Redesigning a minibinder against phosphoribosyl-AMP cyclohydrolase

The target was phosphoribosyl-AMP cyclohydrolase from Methanosarcinales, an enzyme of histidine biosynthesis, and the sequence used may be just one domain of it. The site comprised several beta strands, a short helix and the adjoining loops.

Target sequence: MLMVAYMNDEALKKTLSTGTVHYWSRSRKKLWKKGESSGHLQILKEIFVDCDGDALLLKIEQKGGACHTGYRSCFYRSIDGKIIGERIFDPDEVY

Starting binder, 93 residues: GSEEYVLVKYDYSEGKKSSSLFERILEILKELAKEYSEKGKKATIETENGVFKLEIEKDNGRVIVIIILSDGTIHIINKKGKPFRITNAKSLQ

The predicted pose of the binder on its target:
Amino acid sequence: MLMVAYMNDEALKKTLSTGTVHYWSRSRKKLWKKGESSGHLQILKEIFVDCDGDALLLKIEQKGGACHTGYRSCFYRSIDGKIIGERIFDPDEVY
Amino acid sequence: GSEEYVLVKYDYSEGKKSSSLFERILEILKELAKEYSEKGKKATIETENGVFKLEIEKDNGRVIVIIILSDGTIHIINKKGKPFRITNAKSLQ
Repeated sequence: MLMVAYMNDEALKKTLSTGTVHYWSRSRKKLWKKGESSGHLQILKEIFVDCDGDALLLKIEQKGGACHTGYRSCFYRSIDGKIIGERIFDPDEVY
Repeated sequence: GSEEYVLVKYDYSEGKKSSSLFERILEILKELAKEYSEKGKKATIETENGVFKLEIEKDNGRVIVIIILSDGTIHIINKKGKPFRITNAKSLQ
């Protein structure tokens, strides 16, 4: 599991039409292409649809890392705060 | 492996909630086919034995192939990116 994000109709449509994952920023009320500035794109492989209609599970090919902090996964900390992931790039060199 | 997962929560704030996200995805795919056809791009629709196939050739030479199977499974193939599919949990019975 790399991260959690939101989509609306616009983000889903852009993701399906391009094969590259786009999300909806609820705080900015704006579409955003994942990895646009960093090159760490997410290439869509498969979508699993929740039967109750409010969630999708995306299977993707992650270029680089999903997290802007330099980790492949945004879930790089355990509940006790220990870092359990490995930093795979320097965020200061990418962002 | 190199393949990993993202959980996506769907935001219905601007749209009506449909009966399922699967049906909403089908609606979006039909919209894309219409948009491509109206722009004079190659869009081919075939129906054979309950299988719906939509091929769209984009300006950059990429081809999107959308295949809806009789069990409701949707396959989407994008030649710029690797092929992908949409699977409805009910269609796995």

The binder's first strand began paired between target stretches L2 to M7 and D54 to I60, with its main helix against the target's helix. The structures and all effects on binding were computed, not measured. Each round put substitutions into the best design so far and was compared with it, and only improvements were carried forward.

Round 1 combined Y12W, R85K and I86V and was predicted to leave binding about the same. Binder Y12 had hydrogen-bonded to target G53, R85 had formed a salt bridge with target E46, and I86 had rested on target I47. No replacement kept a steady contact, which suggests these interactions contributed little.

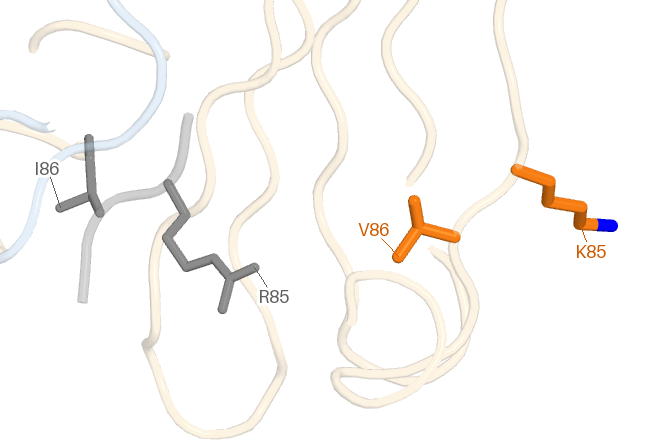
R85K and I86V, with the old binder laid onto the new pose and no target residue near enough to draw; close-ups show old side chains gray, new ones orange and target residues blue. These views use one predicted model apiece and draw its polar contacts as dashes; the text counts only contacts that most of the models share.

Round 2, Y10N with F84K, made no appreciable difference to predicted binding. Asparagine kept the backbone bond to target D54 but lost the tyrosine's contacts along target M7 to L12, and lysine left target L44 and K45. New contacts from binder I66, T73 and I74 may have compensated.

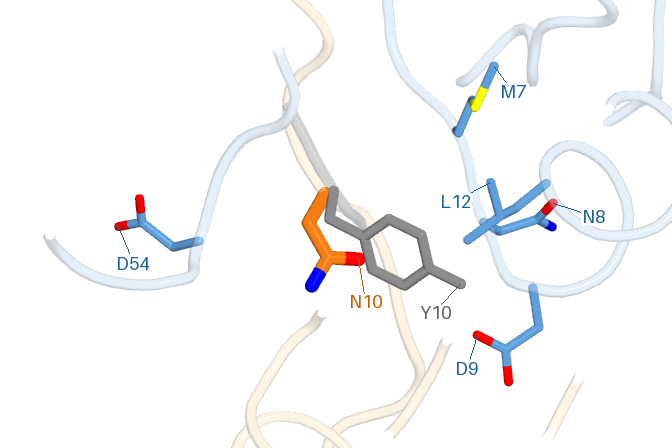
Y10N beside target M7, N8, D9, L12 and D54.

V8A and D11E, in round 3, left the predicted stability of the complex essentially unchanged. Alanine gave up packing on target Y6, L56 and L58 but retained M7 and the strand pairing. Glutamate preserved the salt bridge to target R26 and also reached Y6.

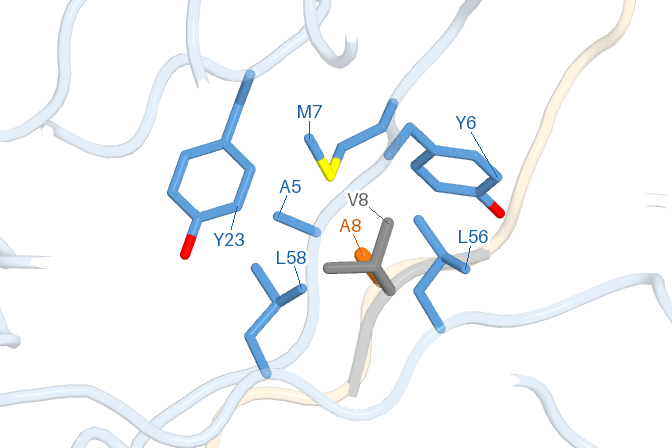
V8A among target A5, Y6, M7, Y23, L56 and L58.

Round 4 tried I64L and T87V, with no real change in predicted binding. Leucine settled against target S17, which isoleucine had only grazed. Valine lost all of the threonine's contacts along target E46 to V49, again suggesting that the binder's tail mattered little.

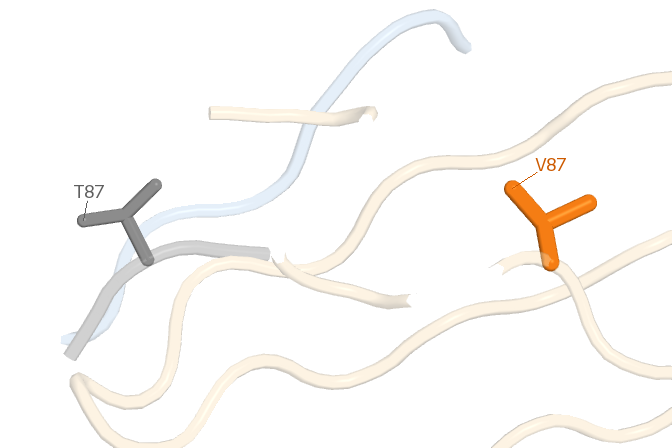
T87V, with the old binder laid onto the new pose and no target residue near enough to draw.

In round 5, I25F and F84R were predicted to neither strengthen nor weaken binding. The larger ring at 25 turned a glancing contact with target L16 into proper packing, while arginine at 84 lost target L44 and K45.

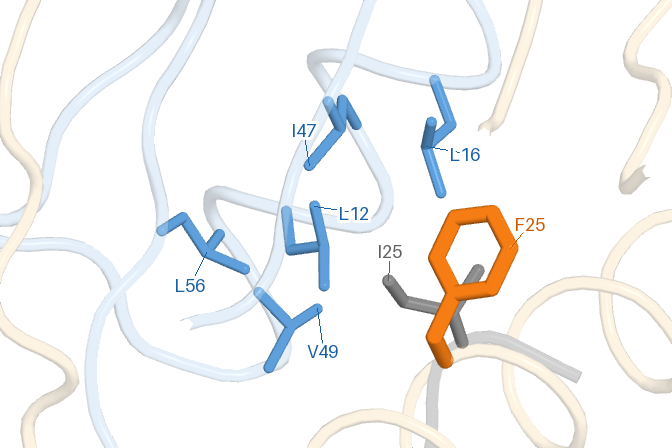
I25F near target L12, L16, I47, V49 and L56.

Round 6 brought L32I and N78R, which were predicted to strengthen binding and were kept. Isoleucine added target L16 to the leucine's contacts with K13 and S17. Arginine lay against target G19 and I43, where the shorter asparagine had hardly reached G19. Binder I56 and I64 also gained contacts with target S17 and T18, so fuller coverage of this helix end is a plausible explanation.

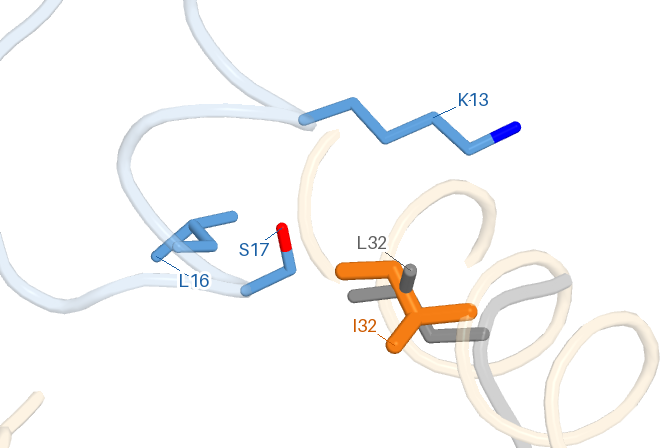
L32I against target K13, L16 and S17.

With I28T and E35D in round 7, predicted binding held level. Threonine traded target L12 for L16 while staying on K13. Aspartate, though shorter than glutamate, still formed the salt bridge to target K13.

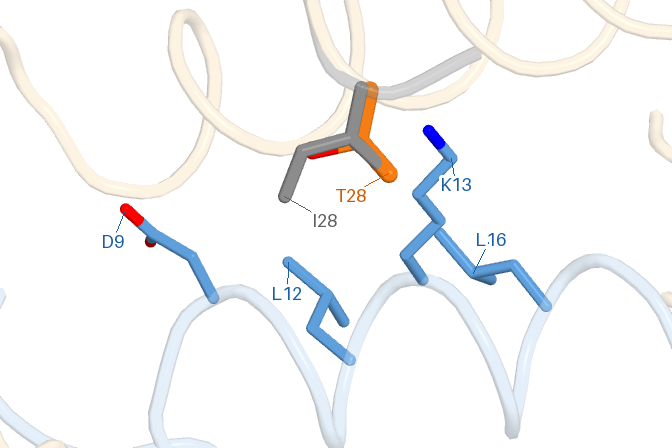
I28T near target D9, L12, K13 and L16.

Round 8, V6A plus K9L, was about neutral for predicted binding. Alanine lost packing on target M3 and Y23, and leucine added target V4 to the lysine's contact with Y6. Both kept their backbone hydrogen bonds, which may explain the tolerance.

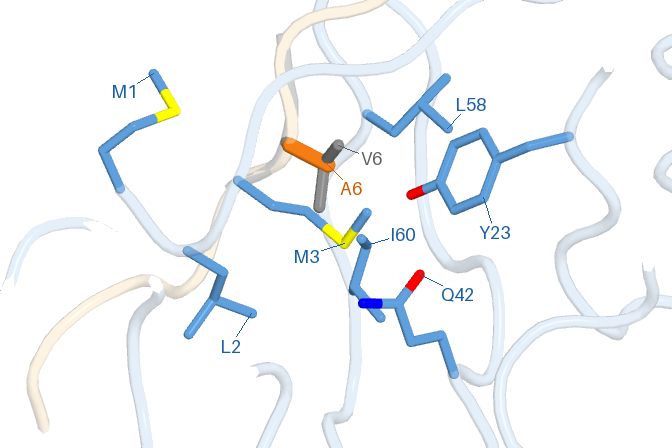
V6A near target M3, Y23, L58 and I60.

E31Y and E35A followed in round 9 and were predicted to weaken binding sharply. Both glutamates had formed salt bridges with target K13, whereas tyrosine merely lay against it and alanine made no lasting contact. Binder I32 also lost K13, and binder I56 and K58 lost target S17. Removing both negative charges probably loosened the hold on this helix.

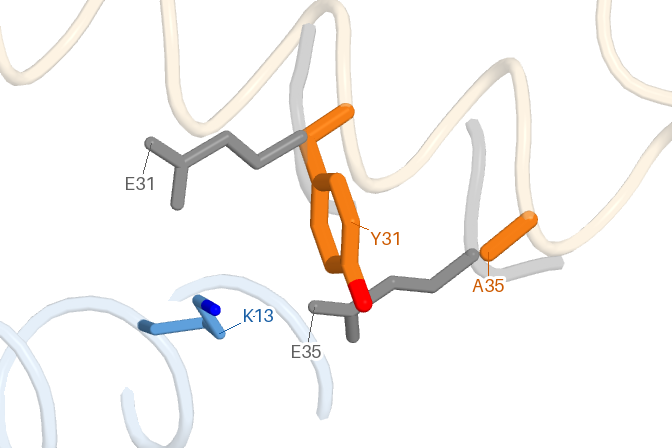
E31Y and E35A beside target K13.

Round 10 paired E3Y with I74V, and the complex was predicted to be about as stable as before. Tyrosine exchanged a salt bridge with target K59 for packing on K45 and K59. Valine kept the backbone bond to target I47 and now packed against it too.

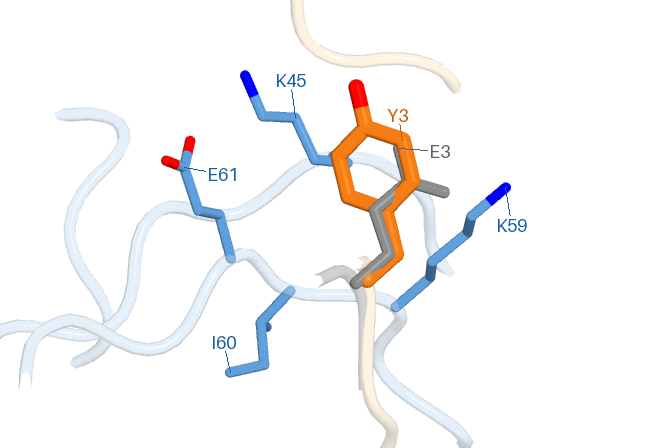
E3Y near target K45, K59, I60 and E61.

In round 11, S2T, V8M and I64N were predicted to destabilize the complex. Threonine retained the serine's backbone bond to target R72. Methionine reached target A5 and Y23 but lost Y6, and polar asparagine only brushed target T18, where isoleucine had packed. Binder I74 and I76 also lost target I47. Crowding at 8 or poorer packing at 64 could be responsible.

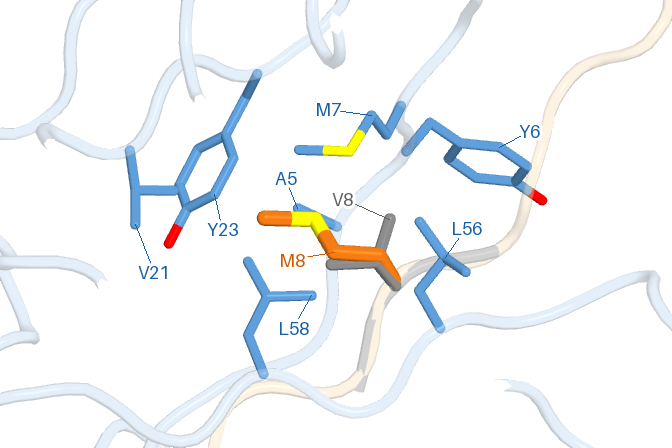
V8M among target A5, Y6, M7, Y23, L56 and L58.

Round 12 made V8A, I74V and I76V, which were predicted to stabilize the complex and entered the best design so far. Alanine still touched target M7 and L58, though no longer Y6 or L56 through its side chain. Binder V74 gained packing on target I47, while V76 kept L44 but stopped packing on K45 and I47. All three held their backbone bonds, so smaller side chains may have let the strands seat better. V8A and I74V had each appeared in neutral rounds, but that did not isolate I76V as the cause.

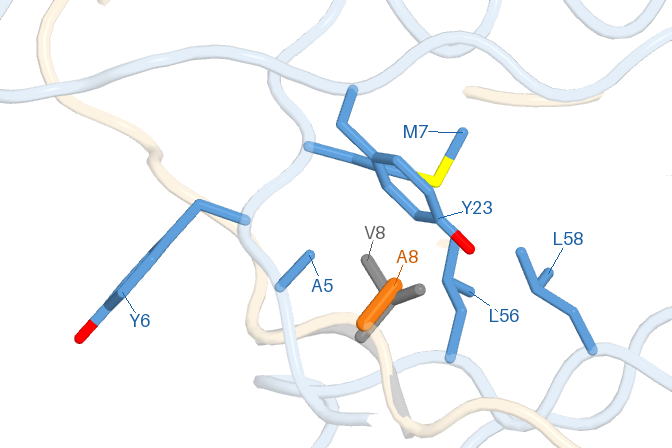
V8A among target A5, Y6, M7, Y23, L56 and L58.

Predicted binding hardly moved with E3S and S37L in round 13. Serine still touched target K59 without the salt bridge, which looked dispensable for a second time. Neither side chain at binder position 37 made steady contact.

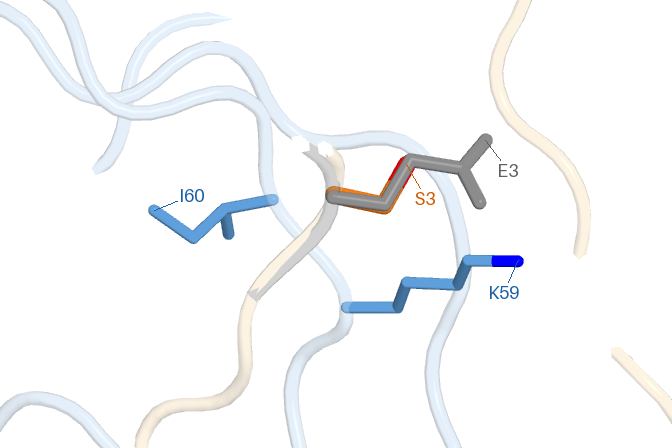
E3S beside target K59 and I60.

Round 14 introduced V6W and Y10N, and the complex was predicted to be strongly destabilized. Tryptophan lost target M3, kept Y23 and spread onto V21, L58 and I60, while asparagine again retained only the backbone bond to target D54. Because Y10N had been tolerated in round 2, the bulky tryptophan is the likelier cause, although the surrounding design had changed since then.

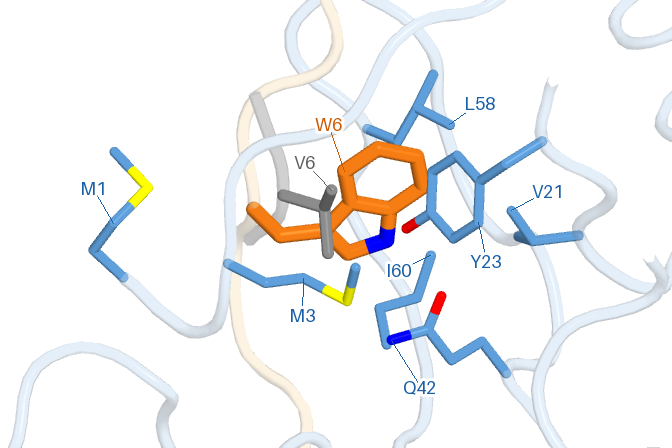
V6W among target M3, V21, Y23, L58 and I60.

L26V and I64L, in round 15, were predicted to strengthen binding, and both stayed. Binder position 26 had no steady target contact before or after. Leucine at 64 extended the packing from target T18 to G19, and binder V76 regained target K45. That may have helped, but I64L had been part of a neutral round earlier, so its effect could depend on context.

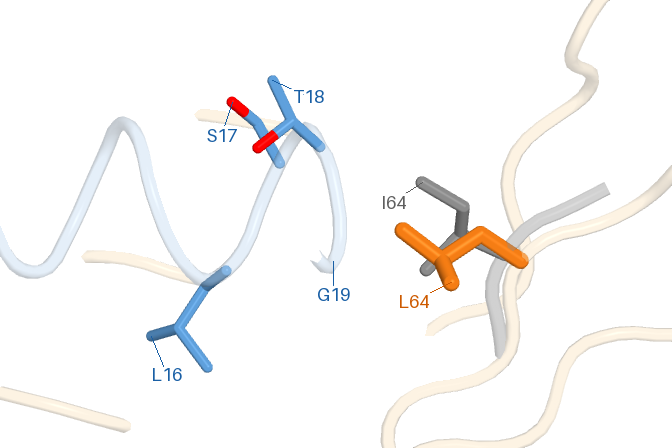
I64L against target L16, S17, T18 and G19.

Round 16 tested A8G with E35R, a pair predicted to weaken binding. Glycine kept the backbone bond but lost the alanine's packing on target M7 and L58, and it generally favors strands less. Arginine replaced a salt bridge with a positive charge beside target K13. Either could account for the decline.

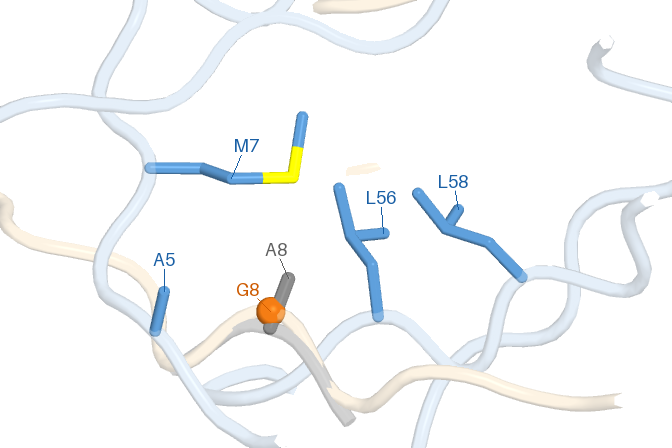
A8G near target A5, M7, L56 and L58.

For round 17, L21M and L29M were predicted to stabilize the complex and were adopted. Methionine at 21 stayed on target V49 and L56 but left G53, and methionine at 29 lost the leucine's contact with target L16. Binder K17 gained a hydrogen bond to the backbone of target D52. These contacts do not clearly explain the gain.

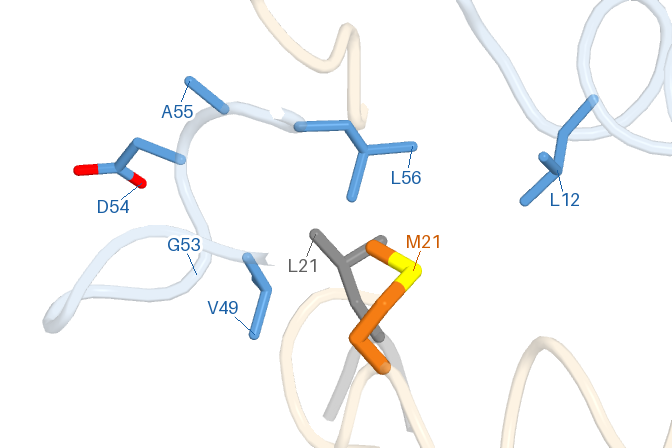
L21M near target L12, V49, G53, D54 and L56.

In round 18, E4F and V74W were predicted to weaken binding greatly. Phenylalanine packed on target L2, Q62 and R72 but could not replace the glutamate's salt bridge to R72. Tryptophan reached target L16 and E46 and still touched I47, but lost the valine's backbone bond to it. The added packing apparently did not make up for the lost polar interactions.

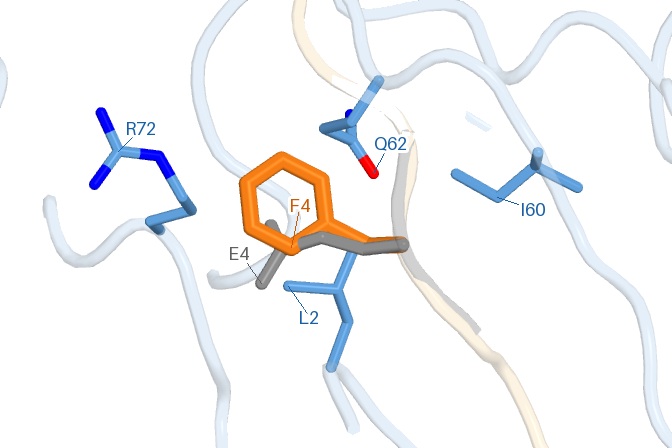
E4F beside target L2, I60, Q62 and R72.

The best design overall came from round 17 and carried V8A, L21M, L26V, L29M, L32I, I64L, I74V, I76V and N78R. It was predicted to bind far more strongly than the start, with a confidently modelled interface.

Final binder: GSEEYVLAKYDYSEGKKSSSMFERIVEIMKEIAKEYSEKGKKATIETENGVFKLEIEKDNGRVLVIIILSDGTVHVIRKKGKPFRITNAKSLQ

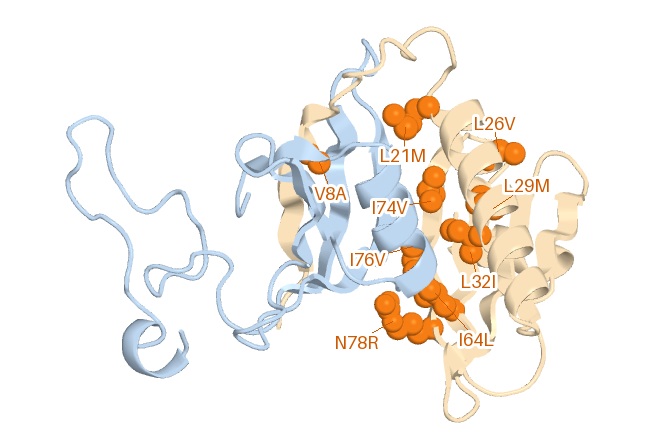
The whole final complex, target pale blue and binder pale orange, with side chains that differ from the start as orange spheres.

For this target, the predictions favor a binder built on backbone pairing: residues 4 to 11 between target L2 to M7 and D54 to I60, and residues 74 and 76 along target I47 and K45. Modest side chains suit these strands, with valine at binder 6, 74 and 76 and alanine at 8. Around the target's helix, they favor aliphatic residues at binder 32 and 64, arginine at 78 reaching target G19, and acids at 31 and 35 facing target K13. Glutamate at binder 4, opposite target R72, also looks worth keeping, whereas the salt bridge at 3 and the contacts of 84 to 87 appear expendable.

The predictions argue against tryptophan at binder 6 or 74, methionine or glycine at 8, asparagine at 64, phenylalanine at 4, and removing or reversing the negative charge facing target K13. All of these came with other substitutions, so the individual warnings remain inferences.